# Designing a minibinder for a mycobacterial VOC domain-containing protein

The starting design is a 74-residue minibinder that lays two helices across strands and loops of its target, a VOC domain-containing protein from Mycobacteriaceae.

Target: MTSGHRLTHVGLCVRDIERSTEFYCAAMGFVKVRQMYVDDDATARLLDVDDLVLELVYLERDGVRLELLGYARPGTIGATGPRAMNALGFTHLSFRVDDVDALAGTIVAHGGQLLAGRTVIFSGKSRGLMLTDPDGNLLELIERTPPS

Starting binder: NRIIEILRKSIRKLEKAQDGLFEAIKILREELERQGGDDEEIKRAIEALQREVDELAKVQRAMMREIVELKDAQ

Helix 1 (binder R8 to R29) follows the target from D39 back to V31. Helix 2 (binder D54 to D72) meets target Y37, V53 and several charged residues.

Everything here is computational: predictions, not assays, supply both structures and outcomes. Each candidate mutates the binder's parent sequence, the best design so far.

## Candidate 1

Problem: Binder E15 contacts target M36 and Y37, F22 covers target K32 to R34, and V68 meets target V53, A72 and R73. Does E15V/F22D/V68E improve the predicted fit?

Solution: No, predicted binding worsens greatly, and no reliable pose emerges. Charging two hydrophobic contacts probably disrupts packing.

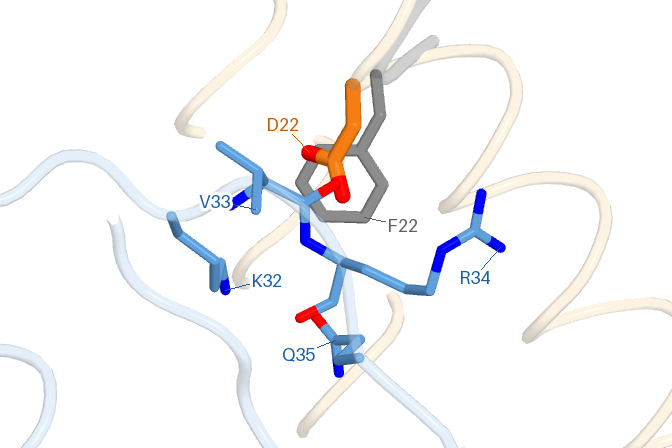
F22D, overlaid on the parent's pose near target K32 to Q35, with the old side chain gray, the new one orange and target residues blue. Only one of the repeated predictions is pictured each time, with dashes for its possible hydrogen bonds; the text follows the consensus of the predictions, so the two can differ.

## Candidate 2

Problem: Binder R12 has no steady partner, I67 grazes target D39 and V53, and D72 pairs with target R73. Is R12Y/I67Y/D72T predicted to bind less well than the parent?

Solution: Yes, less well. Y67 hydrogen-bonds to target D39, but T72 only brushes target R73. The lost salt bridge may outweigh the gain.

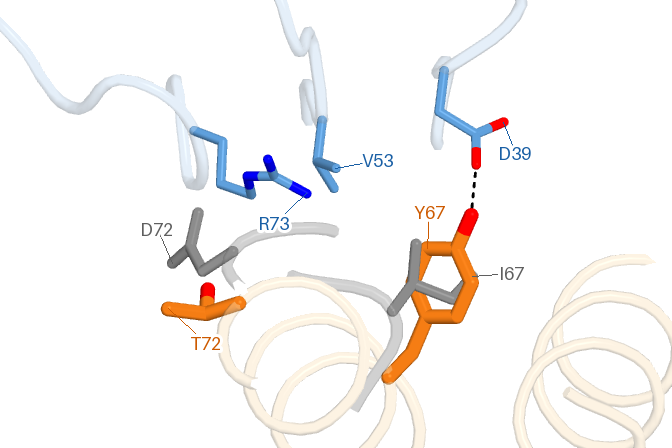
I67Y and D72T with target D39, V53 and R73.

## Candidate 3

Problem: Binder E30 lacks a partner, Q50 skims target K32, and Q60 rests on target Y37. True or false: E30K/Q50E/Q60I and the parent bind about equally in the model?

Solution: False; it is predicted to bind better and becomes the parent. Of the three, only I60 touches the target, still at Y37, which binder Q18 now hydrogen-bonds. A hydrophobic neighbor may settle that ring, though no mutation is tested alone.

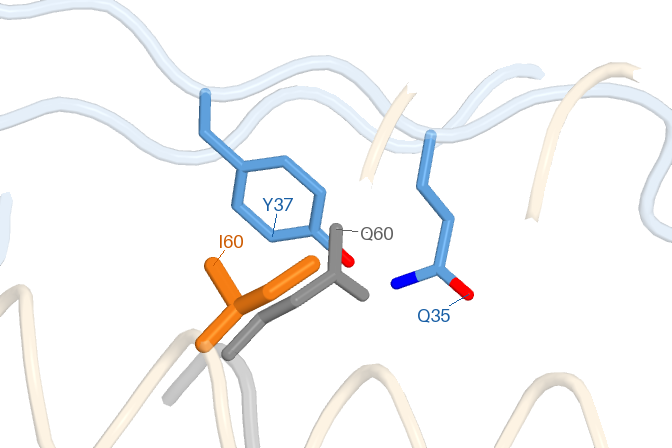
Q60I with target Q35 and Y37.

## Candidate 4

Problem: Binder Q18 and I60 contact target Y37, while R29 reaches target V31 and the K32 backbone. Is Q18H/R29M/I60P a predicted gain or loss?

Solution: Seemingly a large loss. H18 leaves target Y37, and M29 keeps V31 but drops the hydrogen bond to K32. Proline probably also distorts helix 2.

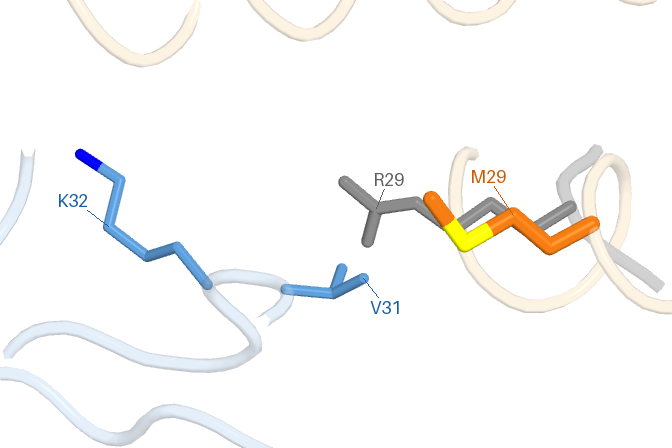
R29M with target V31 and K32.

## Candidate 5

Problem: Binder S10 and E23 make no steady contact, while R61 bridges target E18 and E55. Does S10Q/E23D/R61Y improve modelled complementarity?

Solution: No, predicted binding falls sharply. D23 pairs with target R34, but Y61 loses both salt bridges, and binder Q18 and I60 leave target Y37. The acidic patch likely needs a positive partner.

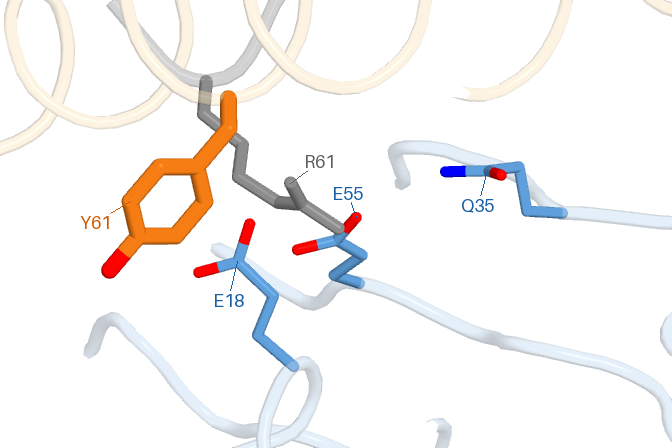
R61Y with target E18, Q35 and E55.

## Candidate 6

Problem: Binder E15 lies against target Y37, R61 pairs with target E18 and E55, and K71 with target D39 and D51. Is E15D/R61I/K71P expected to bind less well?

Solution: Yes, far less well, with no dependable pose. Removing both cations plausibly strands four target carboxylates, and proline suits helices poorly.

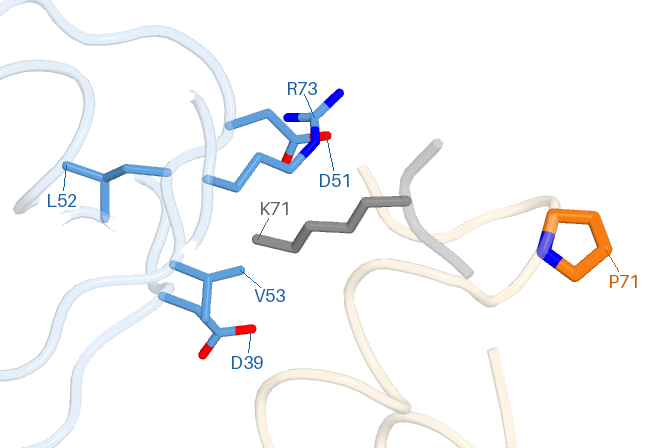
K71P, overlaid on the parent's pose near target D39, D51 and R73.

## Candidate 7

Problem: Binder Q18 hydrogen-bonds to target Y37, and F22 spans target K32 to Q35. True or false: Q18F/F22N leaves predicted binding about the same?

Solution: False; it is predicted to be much worse. F18 shifts to target R34 and Q35, while N22 reaches only V33. A ring at 18 apparently cannot make up for the lost hydrogen bond and coverage.

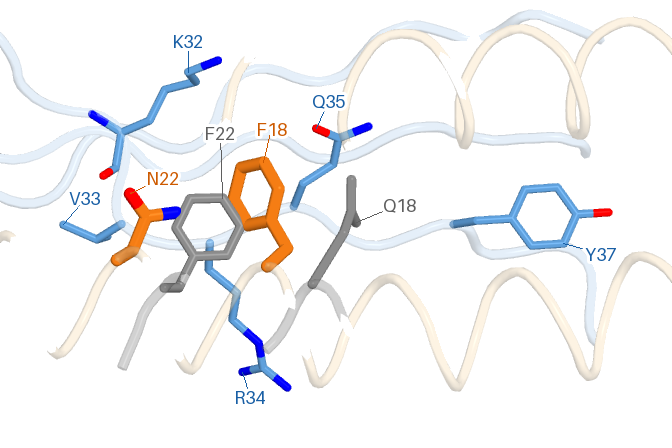
F22N and Q18F with target K32 to Q35 and Y37.

## Candidate 8

Problem: Neither binder E23 nor L49 steadily touches the target. Is E23D/L49K a gain or a loss for computed binding?

Solution: Seemingly a gain, and both mutations carry forward. Binder D23 and D19 now form salt bridges with target R34, while K49 makes no steady contact. This pairing is the likely benefit, perhaps masked by R61Y in candidate 5.

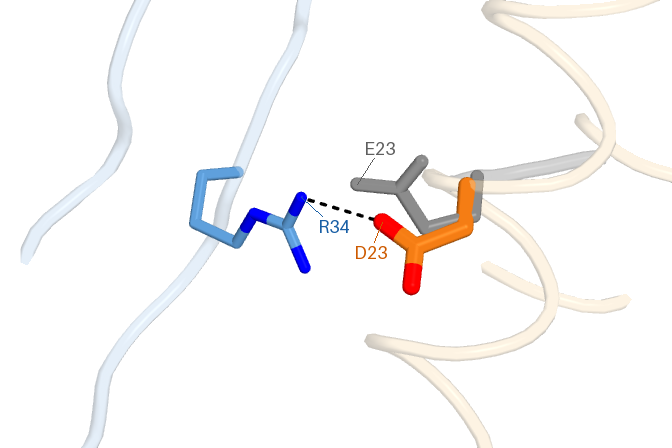
E23D with target R34.

## Candidate 9

Problem: Binder F22 covers target K32 to Q35, I67 brushes target D39 and V53, and K71 bridges target D39 and D51. Does F22H/I67S/K71L improve the predicted interface?

Solution: No, predicted binding is far worse and the pose uncertain. Leucine cannot pair with acids, and histidine may be too polar to replace phenylalanine.

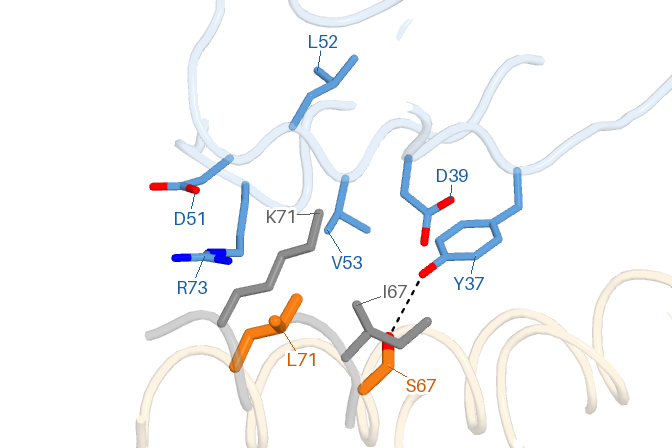
K71L and I67S with target D39, D51 and V53.

## Candidate 10

Problem: Binder E15 and I60 both touch target Y37, and F22 lies along target K32 to Q35. Is E15R/F22Y/I60M predicted to bind less well?

Solution: Yes, less well. Y22 keeps most packing and hydrogen-bonds to target Q35, and M60 stays on target Y37. However, binder R15 and Q18 both leave Y37, which may explain the loss.

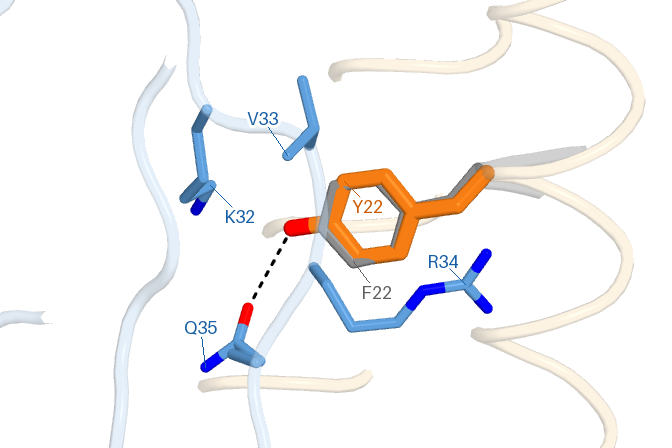
F22Y with target K32 to Q35.

## Candidate 11

Problem: Binder Q18 engages target Y37, and R61 bridges target E18 and E55. True or false: Q18R/R61L roughly matches the parent's predicted binding?

Solution: False; it fares far worse, and the model cannot place it with confidence. Leucine offers the acids no charge, and arginine may crowd target Y37.

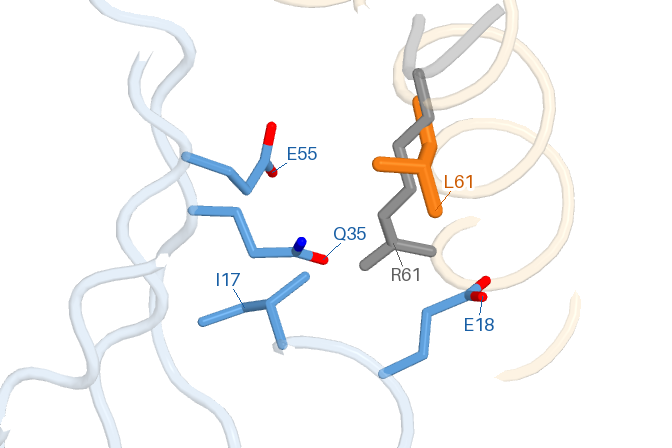
R61L with target E18 and E55.

## Candidate 12

Problem: Binder D19 pairs with target R34, R61 with target E18 and E55, and I67 grazes target D39 and V53. Would you call D19R/R61K/I67V a predicted gain or loss?

Solution: Seemingly a loss. K61 preserves both salt bridges and V67 stays marginal, but R19 sits beside target R34, suggesting repulsion. Binder E15 and Q18 also stop packing against target Y37.

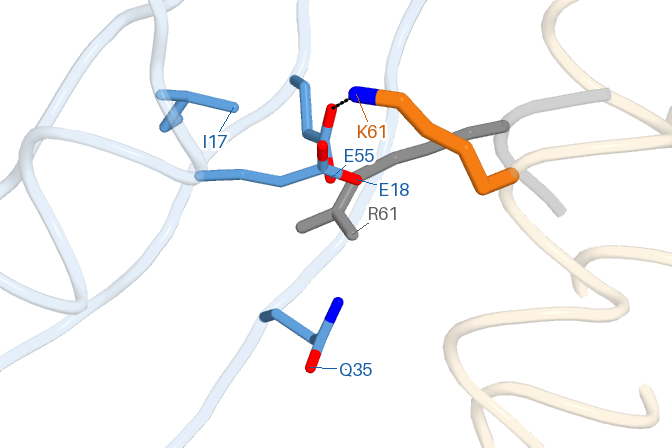
R61K with target E18 and E55.

## Candidate 13

Problem: Binder R8 pairs with target D39, E15 touches target Y37, and D19 pairs with target R34. Does R8E/E15D/D19F improve computed complementarity?

Solution: No, predicted binding drops steeply. E8 faces the like-charged target D39. D15 picks up target R34, but binder positions 19 and 23 lose their salt bridges to it. Poorer charge matching is the likely cause.

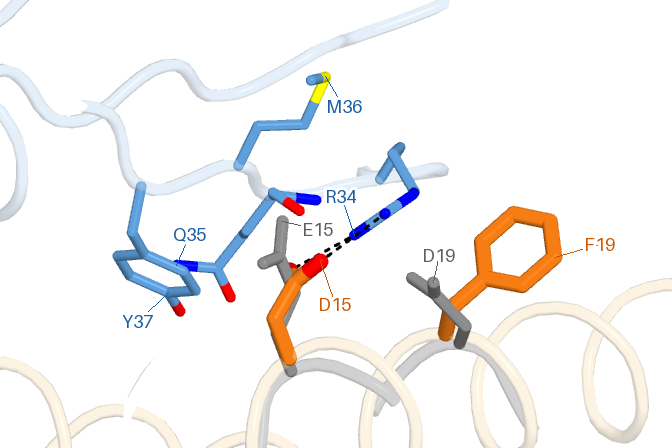
E15D and D19F with target R34 to Y37.

## Candidate 14

Problem: Binder V68 sits on target V53, A72 and R73, while K71 bonds to target D39, D51 and L52. Is V68I/K71E expected to bind less well?

Solution: Yes, less well. I68 keeps the same partners, but E71 trades the lysine's network for one salt bridge to target R73, probably a poor exchange.

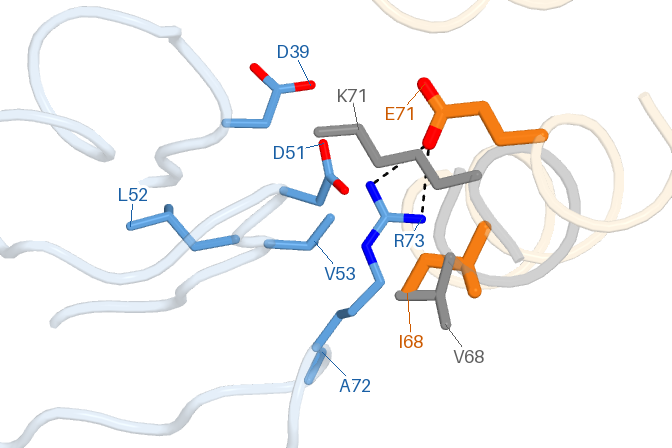
K71E and V68I with target D39, D51, V53 and R73.

## Candidate 15

Problem: Binder E15 touches target Y37, A17 has no partner, and M64 packs against target Y37 and V53 to E55. True or false: E15Q/A17Q/M64Q binds about as well as the parent in the model?

Solution: False; it is predicted to bind better and becomes the parent. Q15 hydrogen-bonds to the backbone of target Y37, and Q64 to that of target L54, while Q17 stays uninvolved. Glutamine's amide seems suited to exposed strand edges, though the credit cannot be divided.

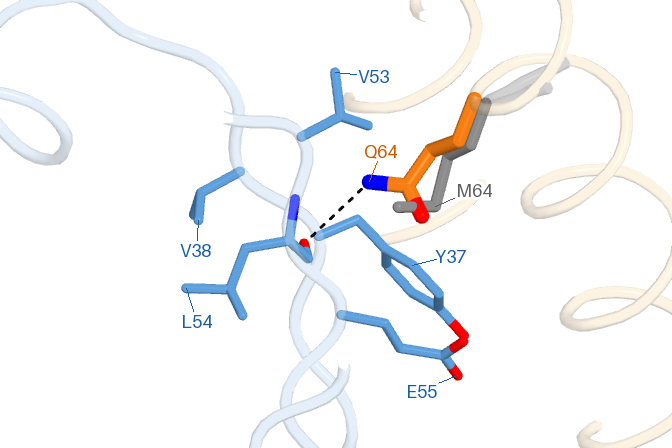
M64Q with target Y37, V53 and L54.

## Candidate 16

Problem: Binder R8 bonds to target D39, F22 covers target K32 to Q35, and I60 meets target Y37. Is R8L/F22A/I60V a gain or a loss for predicted binding?

Solution: Seemingly a heavy loss, with no trustworthy pose. Shrinking two packing residues while removing a salt bridge probably leaves too little grip.

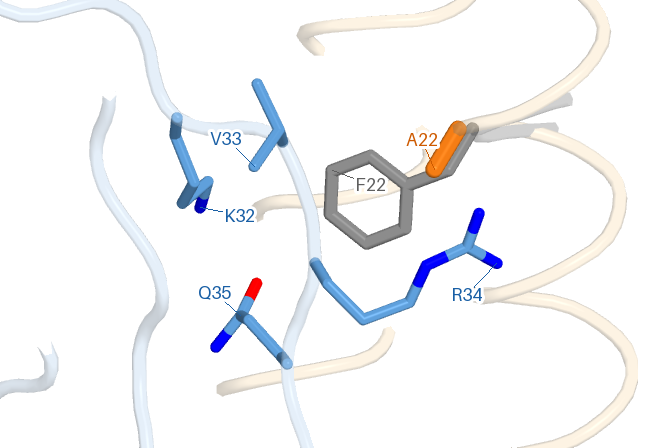
F22A, overlaid on the parent's pose near target K32 to Q35.

## Candidate 17

Problem: Binder R8 pairs with target D39, R61 with target E18 and E55, and K71 with target D39 and D51. Does R8W/R61A/K71R improve the modelled fit?

Solution: No, predicted binding worsens greatly. W8 packs along target Y37 to D39, and R71 keeps target D51 but loses D39. A61 makes no steady contact, plausibly the main cost.

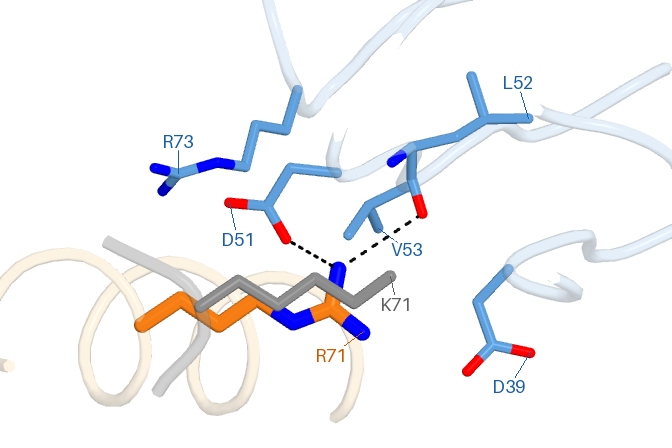
K71R with target D39, D51, L52 and R73.

## The final design

Candidate 15 is the best overall, carrying E15Q/A17Q/E23D/E30K/L49K/Q50E/Q60I/M64Q. Its interface is confidently modelled, and its predicted binding is far better than the starting design's.

Final binder: NRIIEILRKSIRKLQKQQDGLFDAIKILRKELERQGGDDEEIKRAIEAKEREVDELAKVIRAMQREIVELKDAQ

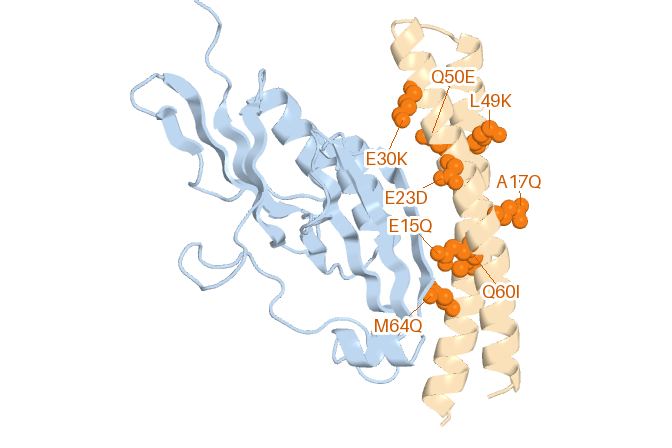
The final complex, with the target pale blue, the binder pale orange and side chains that differ from the start as orange spheres.

## What the target wants

The predictions favor matched charges: binder R8 at target D39, R61 at target E18 and E55, and K71 at target D39 and D51. In turn, binder acids at 19 and 23 meet target R34, while those at 54 and 72 meet target K32 and R73.

They also favor binder F22 over the target's K32 to Q35 strand, a small hydrophobic residue at 68, and I11 and I60 against target Y37. Glutamines at binder 15, 18 and 64 add hydrogen bonds to target Y37 and the L54 backbone.

Because mutations come in groups, individual effects remain inferences. Still, the predictions argue against helix prolines, small or polar replacements for binder F22, removing the positive charge at 61 or 71, and placing like charges beside target R34 or D39.